# Reshaping an antibody Fv against an HPt domain-containing protein

The starting design is an antibody Fv that sits against a largely helical surface of its target, an HPt domain-containing protein from Planctomycetota. All structures and binding effects here are computed predictions, not measurements.

Target: MAGLTADQRQRFSAALTRLDGDEDTLVMLAEMVTEDAPTMVAQLESEIDSGKLEDVAQTGHALKGLLSTFETGQPVSDLQPIIEAARSGDSGEVAVLFKSAQPRLRELVSEIGNLS

Starting design: VH: QVQLVQSGAEVKKPGASVKVSCKGSGYNFIVSFLHWVRQAPGQRLEWIGEIWAFDGEAKYNQKFKGRVTLTVDISASTAYMELSSLRSEDTAVYYCARGGRGFLRYKILEIWGQGTLVTVSS VL: DVVMTQSPLSLPVTPGEPASISCRSSQSLEDSLGNGYLNWYLQKPGQSPQLLIYGVSNRASGVPDRFSGSGSGTDFTLKISRVEAEDVGVYYCMQSRREPLTFGQGTKVEIK

Here is the predicted structure of the unmutated complex.
């Protein structure tokens, strides 16, 4: 059984509520995020730099789905405007939005990683 | 060690429904993706859809949307595929398969169940 | 849908000789980081498919090194350096880059 701190329980209380308080499952999901999210962020960055906007939308959607298990607000919600800009073909807007969101996305991934 | 064991063969009449089960063991079921694939006699493999056990969210091959429902029972480590309004062309072996671990591999069908023959005949 | 086309569809082989199977996709299976999303499966007679190669060239656990995969973009190859009797069955390529996941027609490898 995972031993979350009180601060961690508070930070991810909405996620724990969705799991009926199942901390072991939360930790297993955190392991998945820790393994996958850095790769997905790097891939998203590369796709943005290469102007591969269909790929940006696909990778962005997958990343949003994964992180939404832990957080539905910012910075996870910032992925939706990126996805929409990619689908509309606006590569400049995609780059601006991603640069703005990227530091907070990395911070969230780190916070989730500390659960495992 | 990792195993997917499917329910037994079914014979159905046109218009009926079938529900195939897939019980997983030897791995962390809740964090895994489960896929369903079918193979009609002499035909290529055909992807039906996937479900993430954690949240029960499914994605479907558009060809089957409206007739197929994927579900999971986490406490039983079991996934289900229900196909409704059966036709003779739905006669096939139906497989469940577990996706690999990680972003690059979760859509790679790494471990397969033994298959379930569904026969639809009048 | 990404269309996957294999050739040949039938491949009679003599044990000990090499075999080669081609797979072509209707779209690039390469992402911007250079990862390839092409996988190979073997379905032995009467069995479930089993993974042989993932990500173009990576052998799955327990797969002998006589199997190798190569290719990029839209063109991919599975090679068997020395075919053994246990290698008979239908070989499928499958792309995992775009939904729906799609398979090739299959290549039936059999001993002649």
């Amino acid at each position: 059984m995972a031993g979350l701190t009180a601060d961690q329980r508070q930070r991810f209380s909405a996620a724990l509520t969705r799991l009926d308080g199942d901390e072991d499952t939360l930790v297993m999901l955190a392991e998945m995020v820790t393994e996958d999210a850095p790769t997905m962020v790097a891939q998203l960055e590369s796709e943005i730099d290469s102007g591969k906007l269909e790929d940006v939308a696909q990778t962005g959607h997958a990343l949003k789905g994964l992180l939404s298990t832990f957080e539905t607000g910012q910075p996870v919600s910032d992925l939706q405007p990126i996805i929409e800009a990619a689908r509309s073909g606006d590569s400049g807007e995609v780059a601006v939005l991603f640069k703005s969101a990227q530091p907070r996305l990395r911070e969230l991934v780190s916070e989730i990683g500390n659960l495992s | 060690q990792v195993q997917l064991v499917q329910s037994g063969a079914e014979v159905k009449k046109p218009g009926a429904s079938v529900k195939v089960s897939c019980k997983g063991s030897g791995y962390n079921f809740i964090v895994s993706f489960l896929h369903w694939v079918r193979q009609a006699p002499g035909q290529r493999l055909e992807w039906i859809g996937e479900i993430w056990a954690f949240d029960g969210e499914a994605k479907y091959n558009q060809k089957f949307k409206g007739r197929v429902t994927l579900t999971v029972d986490i406490s039983a480590s079991t996934a289900y595929m229900e196909l409704s309004s059966l036709r003779s062309e739905d006669t096939a072996v139906y497989y469940c398969a577990r996706g690999g671990r990680g972003f690059l591999r979760y859509k790679i069908l790494e471990i397969w169940g033994q298959g379930t023959l569904v026969t639809v005949s009048s | 849908d990404v269309v996957m086309t294999q050739s040949p569809l039938s491949l009679p082989v003599t044990p000990g000789e090499p075999a080669s199977i081609s797979c072509r996709s209707s779209q690039s299976l390469e992402d911007s980081l250079g990862n390839g999303y092409l996988n190979w499966y073997l379905q032995k007679p009467g069995q479930s498919p089993q993974l042989l190669i993932y990500g173009v060239s990576n052998r799955a656990s327990g797969v002998p090194d006589r199997f190798s995969g190569s290719g990029s973009g839209t063109d991919f190859t599975l090679k068997i350096s020395r075919v053994e009797a246990e290698d008979v069955g239908v070989y499928y390529c499958m792309q995992s880059r775009r939904e729906p996941l799609t398979f090739g027609q299959g290549t039936k490898v059999e001993i002649k």

Numbering is sequential along each chain. Binder residues are marked VH or VL, and unmarked residues belong to the target.

The first two VH loops cover a hydrophobic patch around Met28, Leu29 and Met32, while the third reaches Glu35, Asp36 and Met40. VL meets more polar ground at Gln43, Ser46, Asp55 and Gln58. Each trial is compared with the parent, the best design so far.

## Trial 1: VL p.Arg97Gly

Q: VL Arg97 forms a salt bridge with Asp55 and a backbone hydrogen bond to Gln58. Would a glycine variant be preferred over the parent?

A: No, the parent is predicted to bind better. The variant cannot be placed reliably on the target. Removing the side chain that reaches Asp55 is a plausible cause.

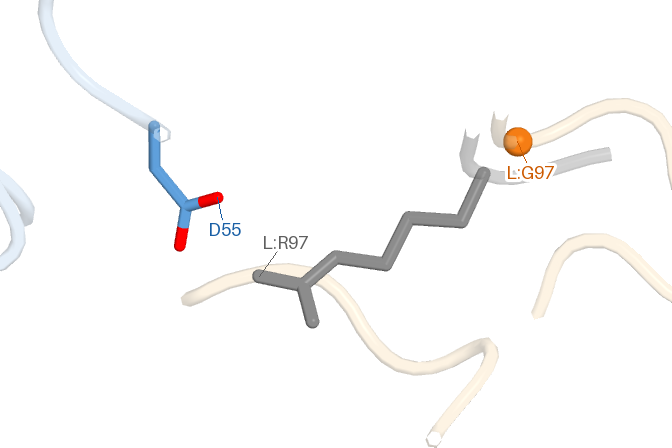
VL p.Arg97Gly beside Asp55, with the old side chain gray, the new residue orange and the target blue. Only one of the repeated predictions is pictured each time, with dashes for its possible hydrogen bonds; a bond that most other predictions lack is treated as absent in the text.

## Trial 2: VH p.Phe54Val

Q: VH Phe54 rests against Leu19, Leu29 and Thr69. Does valine improve the fit?

A: No, predicted binding worsens. Valine reaches only Thr69, while VH Val31 leaves Met28 and VH Asn28 gains a hydrogen bond to Thr25. In this parent, the smaller side chain probably covers too little hydrophobic surface.

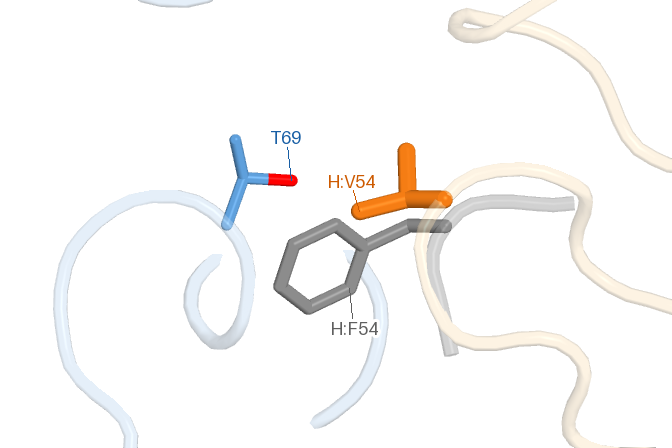
VH p.Phe54Val near Thr69, with the old binder laid onto the new pose.

## Trial 3: VL p.Ser32Lys

Q: VL Ser32 hydrogen-bonds to Ser46. Should I expect lysine to leave binding intact, or change it?

A: Expect a large change for the worse. No dependable pose emerges, so the contacts cannot explain the size of the loss.

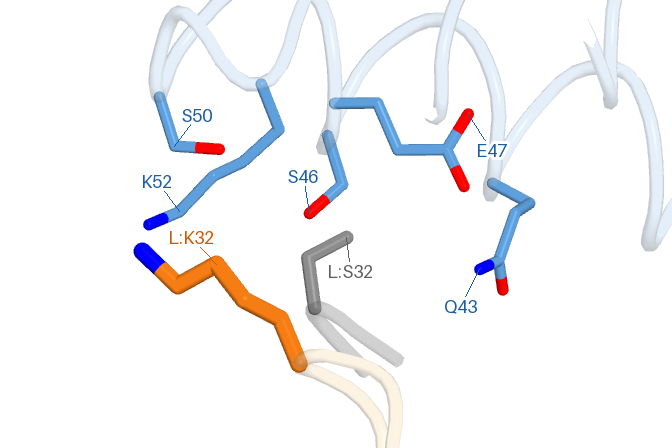
VL p.Ser32Lys near Ser46, Glu47 and Lys52.

## Trial 4: VH p.Phe54Ser/p.Phe103Asp

Q: VH Phe54 covers Leu19, Leu29 and Thr69. VH Phe103 lies against Asp36, Met40 and Gln43, with a backbone hydrogen bond to Asp36. Would serine and aspartate be preferred?

A: No, the parent is predicted to bind far better, and the variant's placement is uncertain. Lost aromatic packing and repulsion from Asp36 may both contribute.

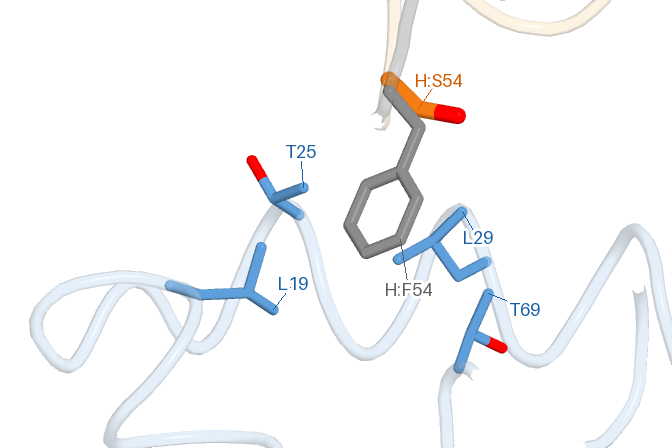
VH p.Phe54Ser near Leu19, Leu29 and Thr69, with the variant laid onto the earlier design's pose.

## Trial 5: VH p.Phe54Ser/p.Phe103Tyr and VL p.Ser32Asp/p.Arg98Val

Q: VH Phe54 meets the Leu29 patch, VH Phe103 meets Met40, and VL Ser32 bonds to Ser46. VL Arg98 touches Glu54, pairs with Asp55 and hydrogen-bonds to Gln58. Does replacing them together improve complementarity?

A: No, computed binding worsens sharply, with no reliable pose. Hydrophobic and polar contacts are probably disturbed at once, and no single change can be blamed.

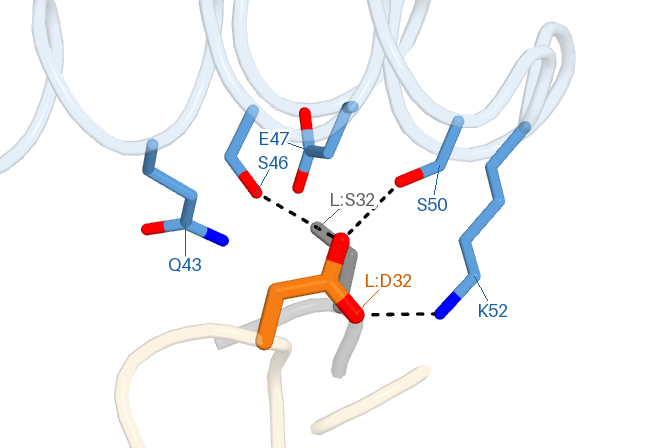
VL p.Ser32Asp near Ser46 and Glu47.

## Trial 6: VH p.Asn28Lys

Q: VH Asn28 leans on Met28. Should I expect lysine to alter binding?

A: Yes, predicted binding improves greatly, and this variant becomes the parent. Lysine keeps the Met28 contact and adds a salt bridge to Asp22 and a hydrogen bond to Thr25. Its length and charge likely suit this acidic edge of the patch. Elsewhere, VH Phe103 shifts its packing from Asp36 and Gln43 to Met32 and Gly65.

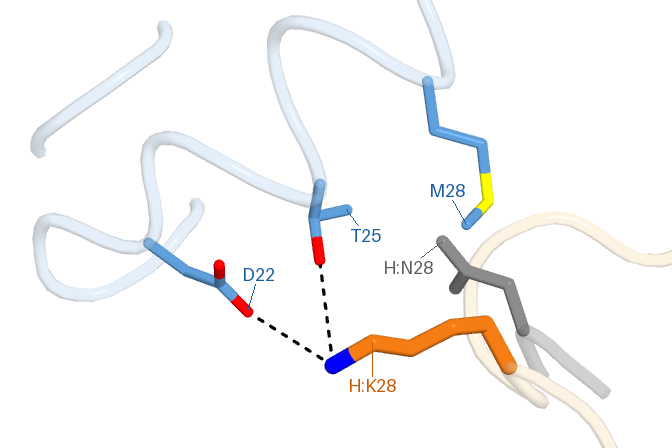
VH p.Asn28Lys with Asp22, Thr25 and Met28, the old binder laid onto the new pose.

## Trial 7: VH p.Tyr106Arg and VL p.Ser32His

Q: VH Tyr106 grazes Ala62, and VL Ser32 touches and hydrogen-bonds to Ser46. Would arginine and histidine be preferred?

A: Yes, the pair is predicted to bind better and is carried forward. Histidine keeps the bond and also rests on Glu47, while arginine still only grazes Ala62. VH Leu104 gains a backbone hydrogen bond to Asp36, though VL Asp31 loses its bond to Gln43. Added packing may help, but neither change is isolated.

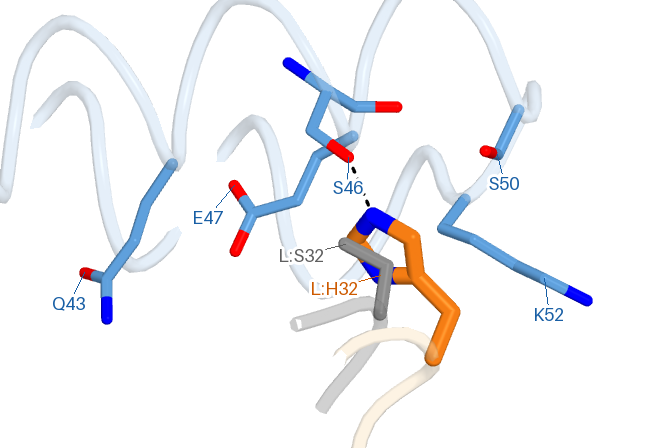
VL p.Ser32His near Gln43, Ser46 and Glu47.

## Trial 8: VH p.Leu34Met/p.Phe54Val/p.Gly102Ser and VL p.His32Ser

Q: VH Leu34 has no steady target contact, VH Phe54 covers Leu19, Leu29 and Thr69, and VH Gly102 brushes Met32 and Asp36. VL His32 meets Ser46 and Glu47. Do these changes improve complementarity?

A: Yes, modelled binding improves, making this the parent. VH Met34 stays off the target, VH Val54 touches Leu29, VH Ser102 additionally brushes Glu35, and VL Ser32 keeps the Ser46 bond. New packing joins VH Ile30 to Thr25, VH Trp52 to Leu66 and VH Phe103 to Asp36, while VH Arg101 loses its salt bridges to Glu31 and Glu35.

VH p.Phe54Val is unfavorable alone in trial 2, so its new surroundings may compensate for the missing ring.

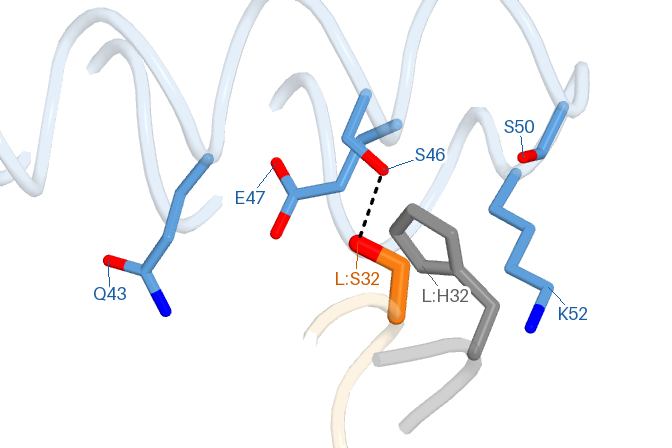
VL p.His32Ser near Ser46 and Glu47.

## Trial 9: VH p.Val31Leu and VL p.Ser32His/p.Leu33Gln/p.Arg97Tyr

Q: VH Val31 sits on Met28 and Leu29, VL Ser32 bonds to Ser46, VL Leu33 rests on Gln43, and VL Arg97 engages Asp55 and Gln58. Should I expect these changes to leave binding intact?

A: Yes, predicted binding is about the same, and the parent stays. Leucine keeps the packing, histidine adds Glu47, and glutamine only skims Gln43. Tyrosine hydrogen-bonds to Asp55 and preserves the backbone bond to Gln58. VH Lys28 loses its Asp22 bridge. Gains and losses may cancel.

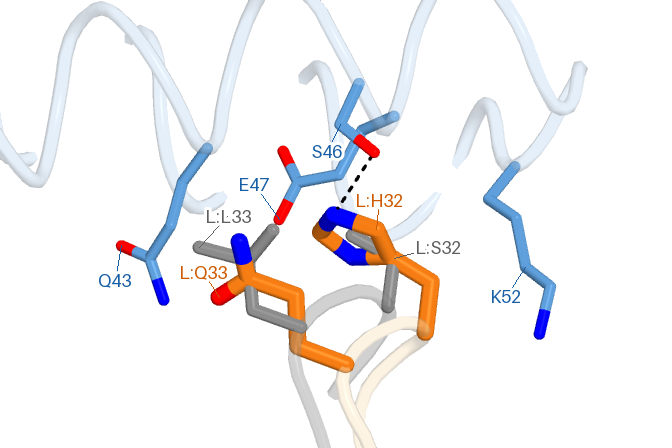
VL p.Ser32His/p.Leu33Gln near Gln43, Ser46 and Glu47.

## Trial 10: VL p.Arg98Phe

Q: VL Arg98 now forms salt bridges with Glu54 and Asp55 and hydrogen-bonds to Gln58. Would phenylalanine be preferred?

A: No, neither is predicted to bind appreciably better, so the parent remains. The ring merely grazes Gln58, and the bridge from VH Lys28 to Asp22 also disappears. The contacts do not explain this tolerance, although exposed salt bridges often contribute little because water competes for the charges.

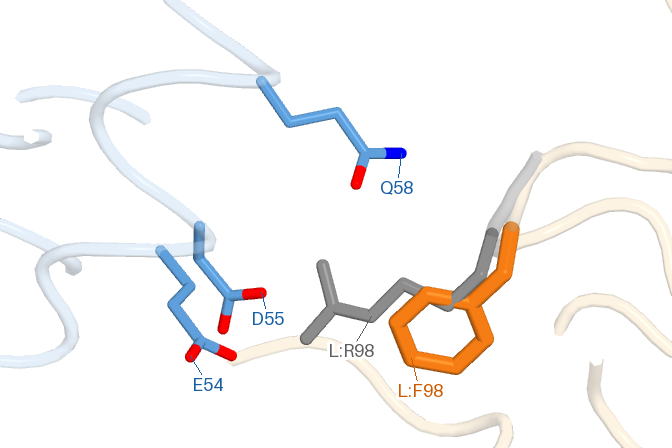
VL p.Arg98Phe beside Glu54, Asp55 and Gln58.

## Trial 11: VH p.Trp52Phe and VL p.Tyr37Trp/p.Arg97Ser/p.Arg98Tyr

Q: VH Trp52 lies on Leu66 and Thr69, VL Tyr37 hydrogen-bonds to Gln43, and VL Arg97 and VL Arg98 engage the acidic patch around Asp55. Does this set improve the fit?

A: No, computed binding worsens. Phenylalanine keeps only Thr69, and tryptophan finds no steady contact. Serine retains just the backbone bond to Gln58, which tyrosine brushes. Thinner packing and lost polar contacts probably add up.

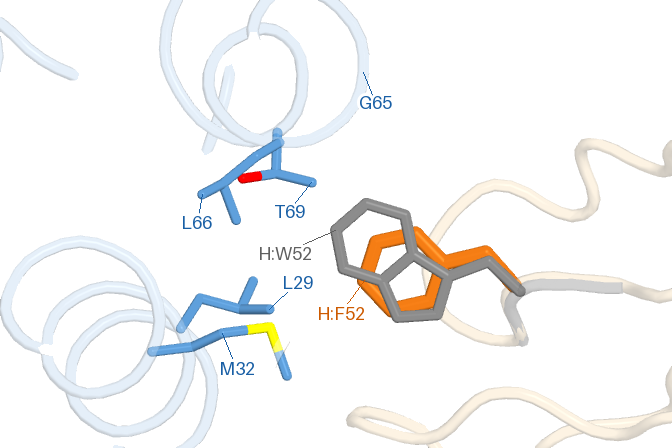
VH p.Trp52Phe near Met32, Leu66 and Thr69.

## Trial 12: VL p.Ser32Arg

Q: VL Ser32 hydrogen-bonds to Ser46. Should I expect arginine to preserve binding, or change it?

A: Expect it to stay roughly intact, and the parent is kept. Arginine trades the bond for packing against Ser50. The parent differs from that of trial 3, but this suggests positive charge alone does not explain the lysine result.

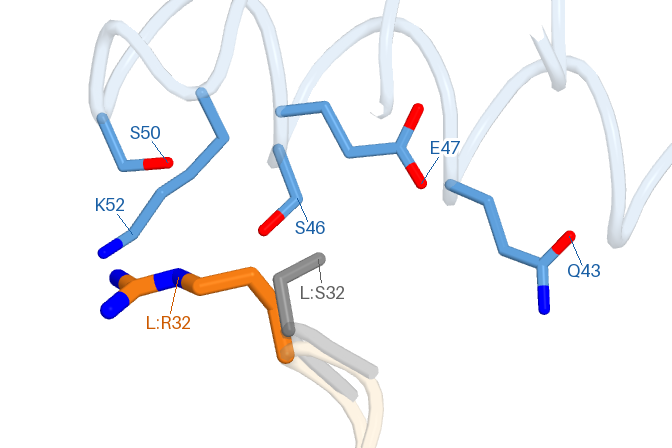
VL p.Ser32Arg near Ser46 and Ser50.

## Trial 13: VH p.Arg101Tyr

Q: VH Arg101 now only skims Met32. Would tyrosine engage the target better?

A: No, the two are predicted to bind about equally, so the parent stands. Tyrosine also skims Met32, suggesting that this side chain contributes little in the present pose.

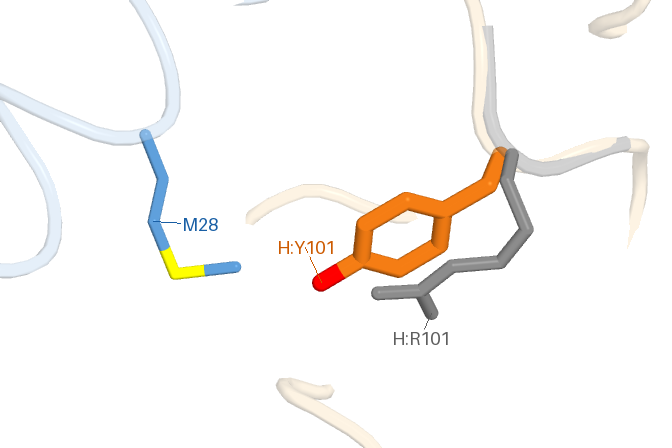
VH p.Arg101Tyr shown with Met28.

## Trial 14: VH p.Trp52Phe/p.Phe103Arg/p.Leu109Phe and VL p.Arg98Tyr

Q: VH Phe103 nestles among Met32, Asp36, Met40, Ala62 and Leu66, and VH Trp52 covers Leu66 and Thr69. VH Leu109 has no steady target contact, while VL Arg98 engages Glu54, Asp55 and Gln58. Do these changes improve complementarity?

A: No, predicted binding is far worse. VH Arg103 keeps Asp36 and Met40 and bonds to Gln43, but gives up Met32, Ala62 and Leu66. VH Phe52 trades Leu66 for Met32, VH Phe109 stays off the target, and VL Tyr98 keeps only Glu54. VH Leu104 loses its hold on Asp36 and Thr39.

A charge in this largely hydrophobic pocket is a plausible cost, though it is not tested alone. A new salt bridge from VH Arg106 to Asp36 does not rescue the variant.

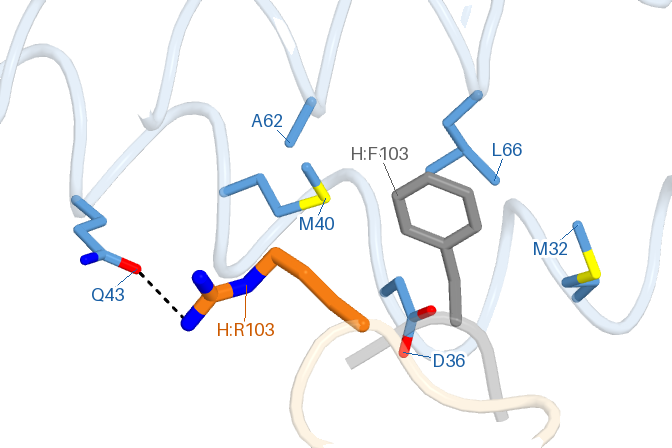
VH p.Phe103Arg among Met32, Asp36, Met40 and Leu66.

## Trial 15: VH p.Ile30Leu/p.Val31Trp/p.Lys59His and VL p.Tyr37Gln

Q: VH Ile30 touches Thr25, VH Val31 sits on Met28 and Leu29, VH Lys59 grazes His61, and VL Tyr37 bonds to Gln43. Should I expect these changes to affect binding?

A: Yes, expect it to worsen. Leucine and histidine preserve the old contacts, but tryptophan misses Leu29 and glutamine loses Gln43. VH Lys28 also parts from Asp22. The bulky ring may displace its loop, and glutamine may be too short to replace tyrosine.

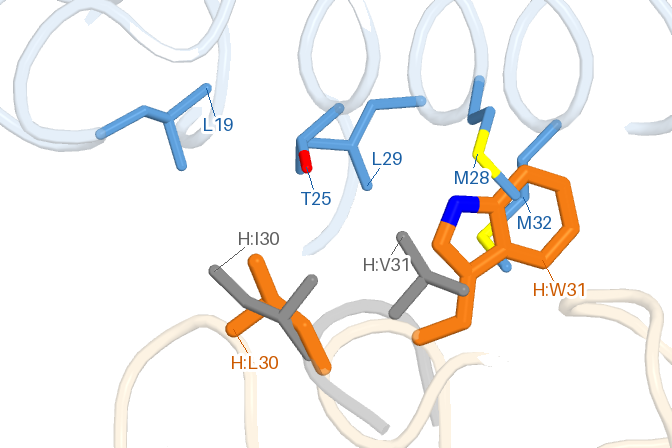
VH p.Ile30Leu/p.Val31Trp near Thr25, Met28 and Leu29.

## VH p.Asn28Lys/p.Leu34Met/p.Phe54Val/p.Gly102Ser/p.Tyr106Arg

The best design overall comes from trial 8 and is predicted to bind far better than the start. Its VL is back to the starting sequence.

Final design: VH: QVQLVQSGAEVKKPGASVKVSCKGSGYKFIVSFMHWVRQAPGQRLEWIGEIWAVDGEAKYNQKFKGRVTLTVDISASTAYMELSSLRSEDTAVYYCARGGRSFLRRKILEIWGQGTLVTVSS VL: DVVMTQSPLSLPVTPGEPASISCRSSQSLEDSLGNGYLNWYLQKPGQSPQLLIYGVSNRASGVPDRFSGSGSGTDFTLKISRVEAEDVGVYYCMQSRREPLTFGQGTKVEIK

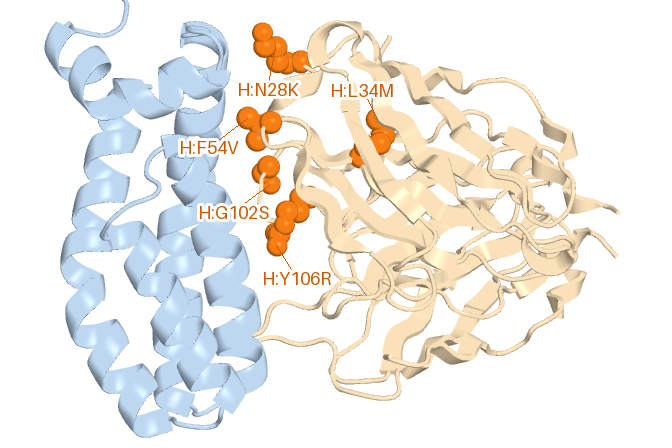
The final complex, with the target pale blue, the binder pale orange and side chains that differ from the start as orange spheres.

## What this target wants

The predictions favor a hydrophobic center with polar edges. At the center, VH Phe103 fills the pocket lined by Met32, Met40 and Leu66, supported by aromatic VH Trp52 and aliphatic VH Leu104. Modest aliphatic side chains at VH 30 and 31 suit Thr25, Met28 and Leu29. VH 54 appears to need a hydrophobic residue, with the size depending on context.

At the edges, lysine at VH 28, within reach of Asp22 and Thr25, is the clearest single gain. The favored design also keeps hydrogen bonds from VL Tyr37 to Gln43 and from VL Ser32 to Ser46, and a side chain at VL 97 that can bond to Asp55. VL 98 and VH 101 each tolerate an aromatic replacement.

The predictions argue against glycine at VL 97 and lysine at VL 32. From combined changes only, they also disfavor charge at VH 103, serine at VH 54, a smaller ring at VH 52, tryptophan at VH 31 and replacing VL Tyr37.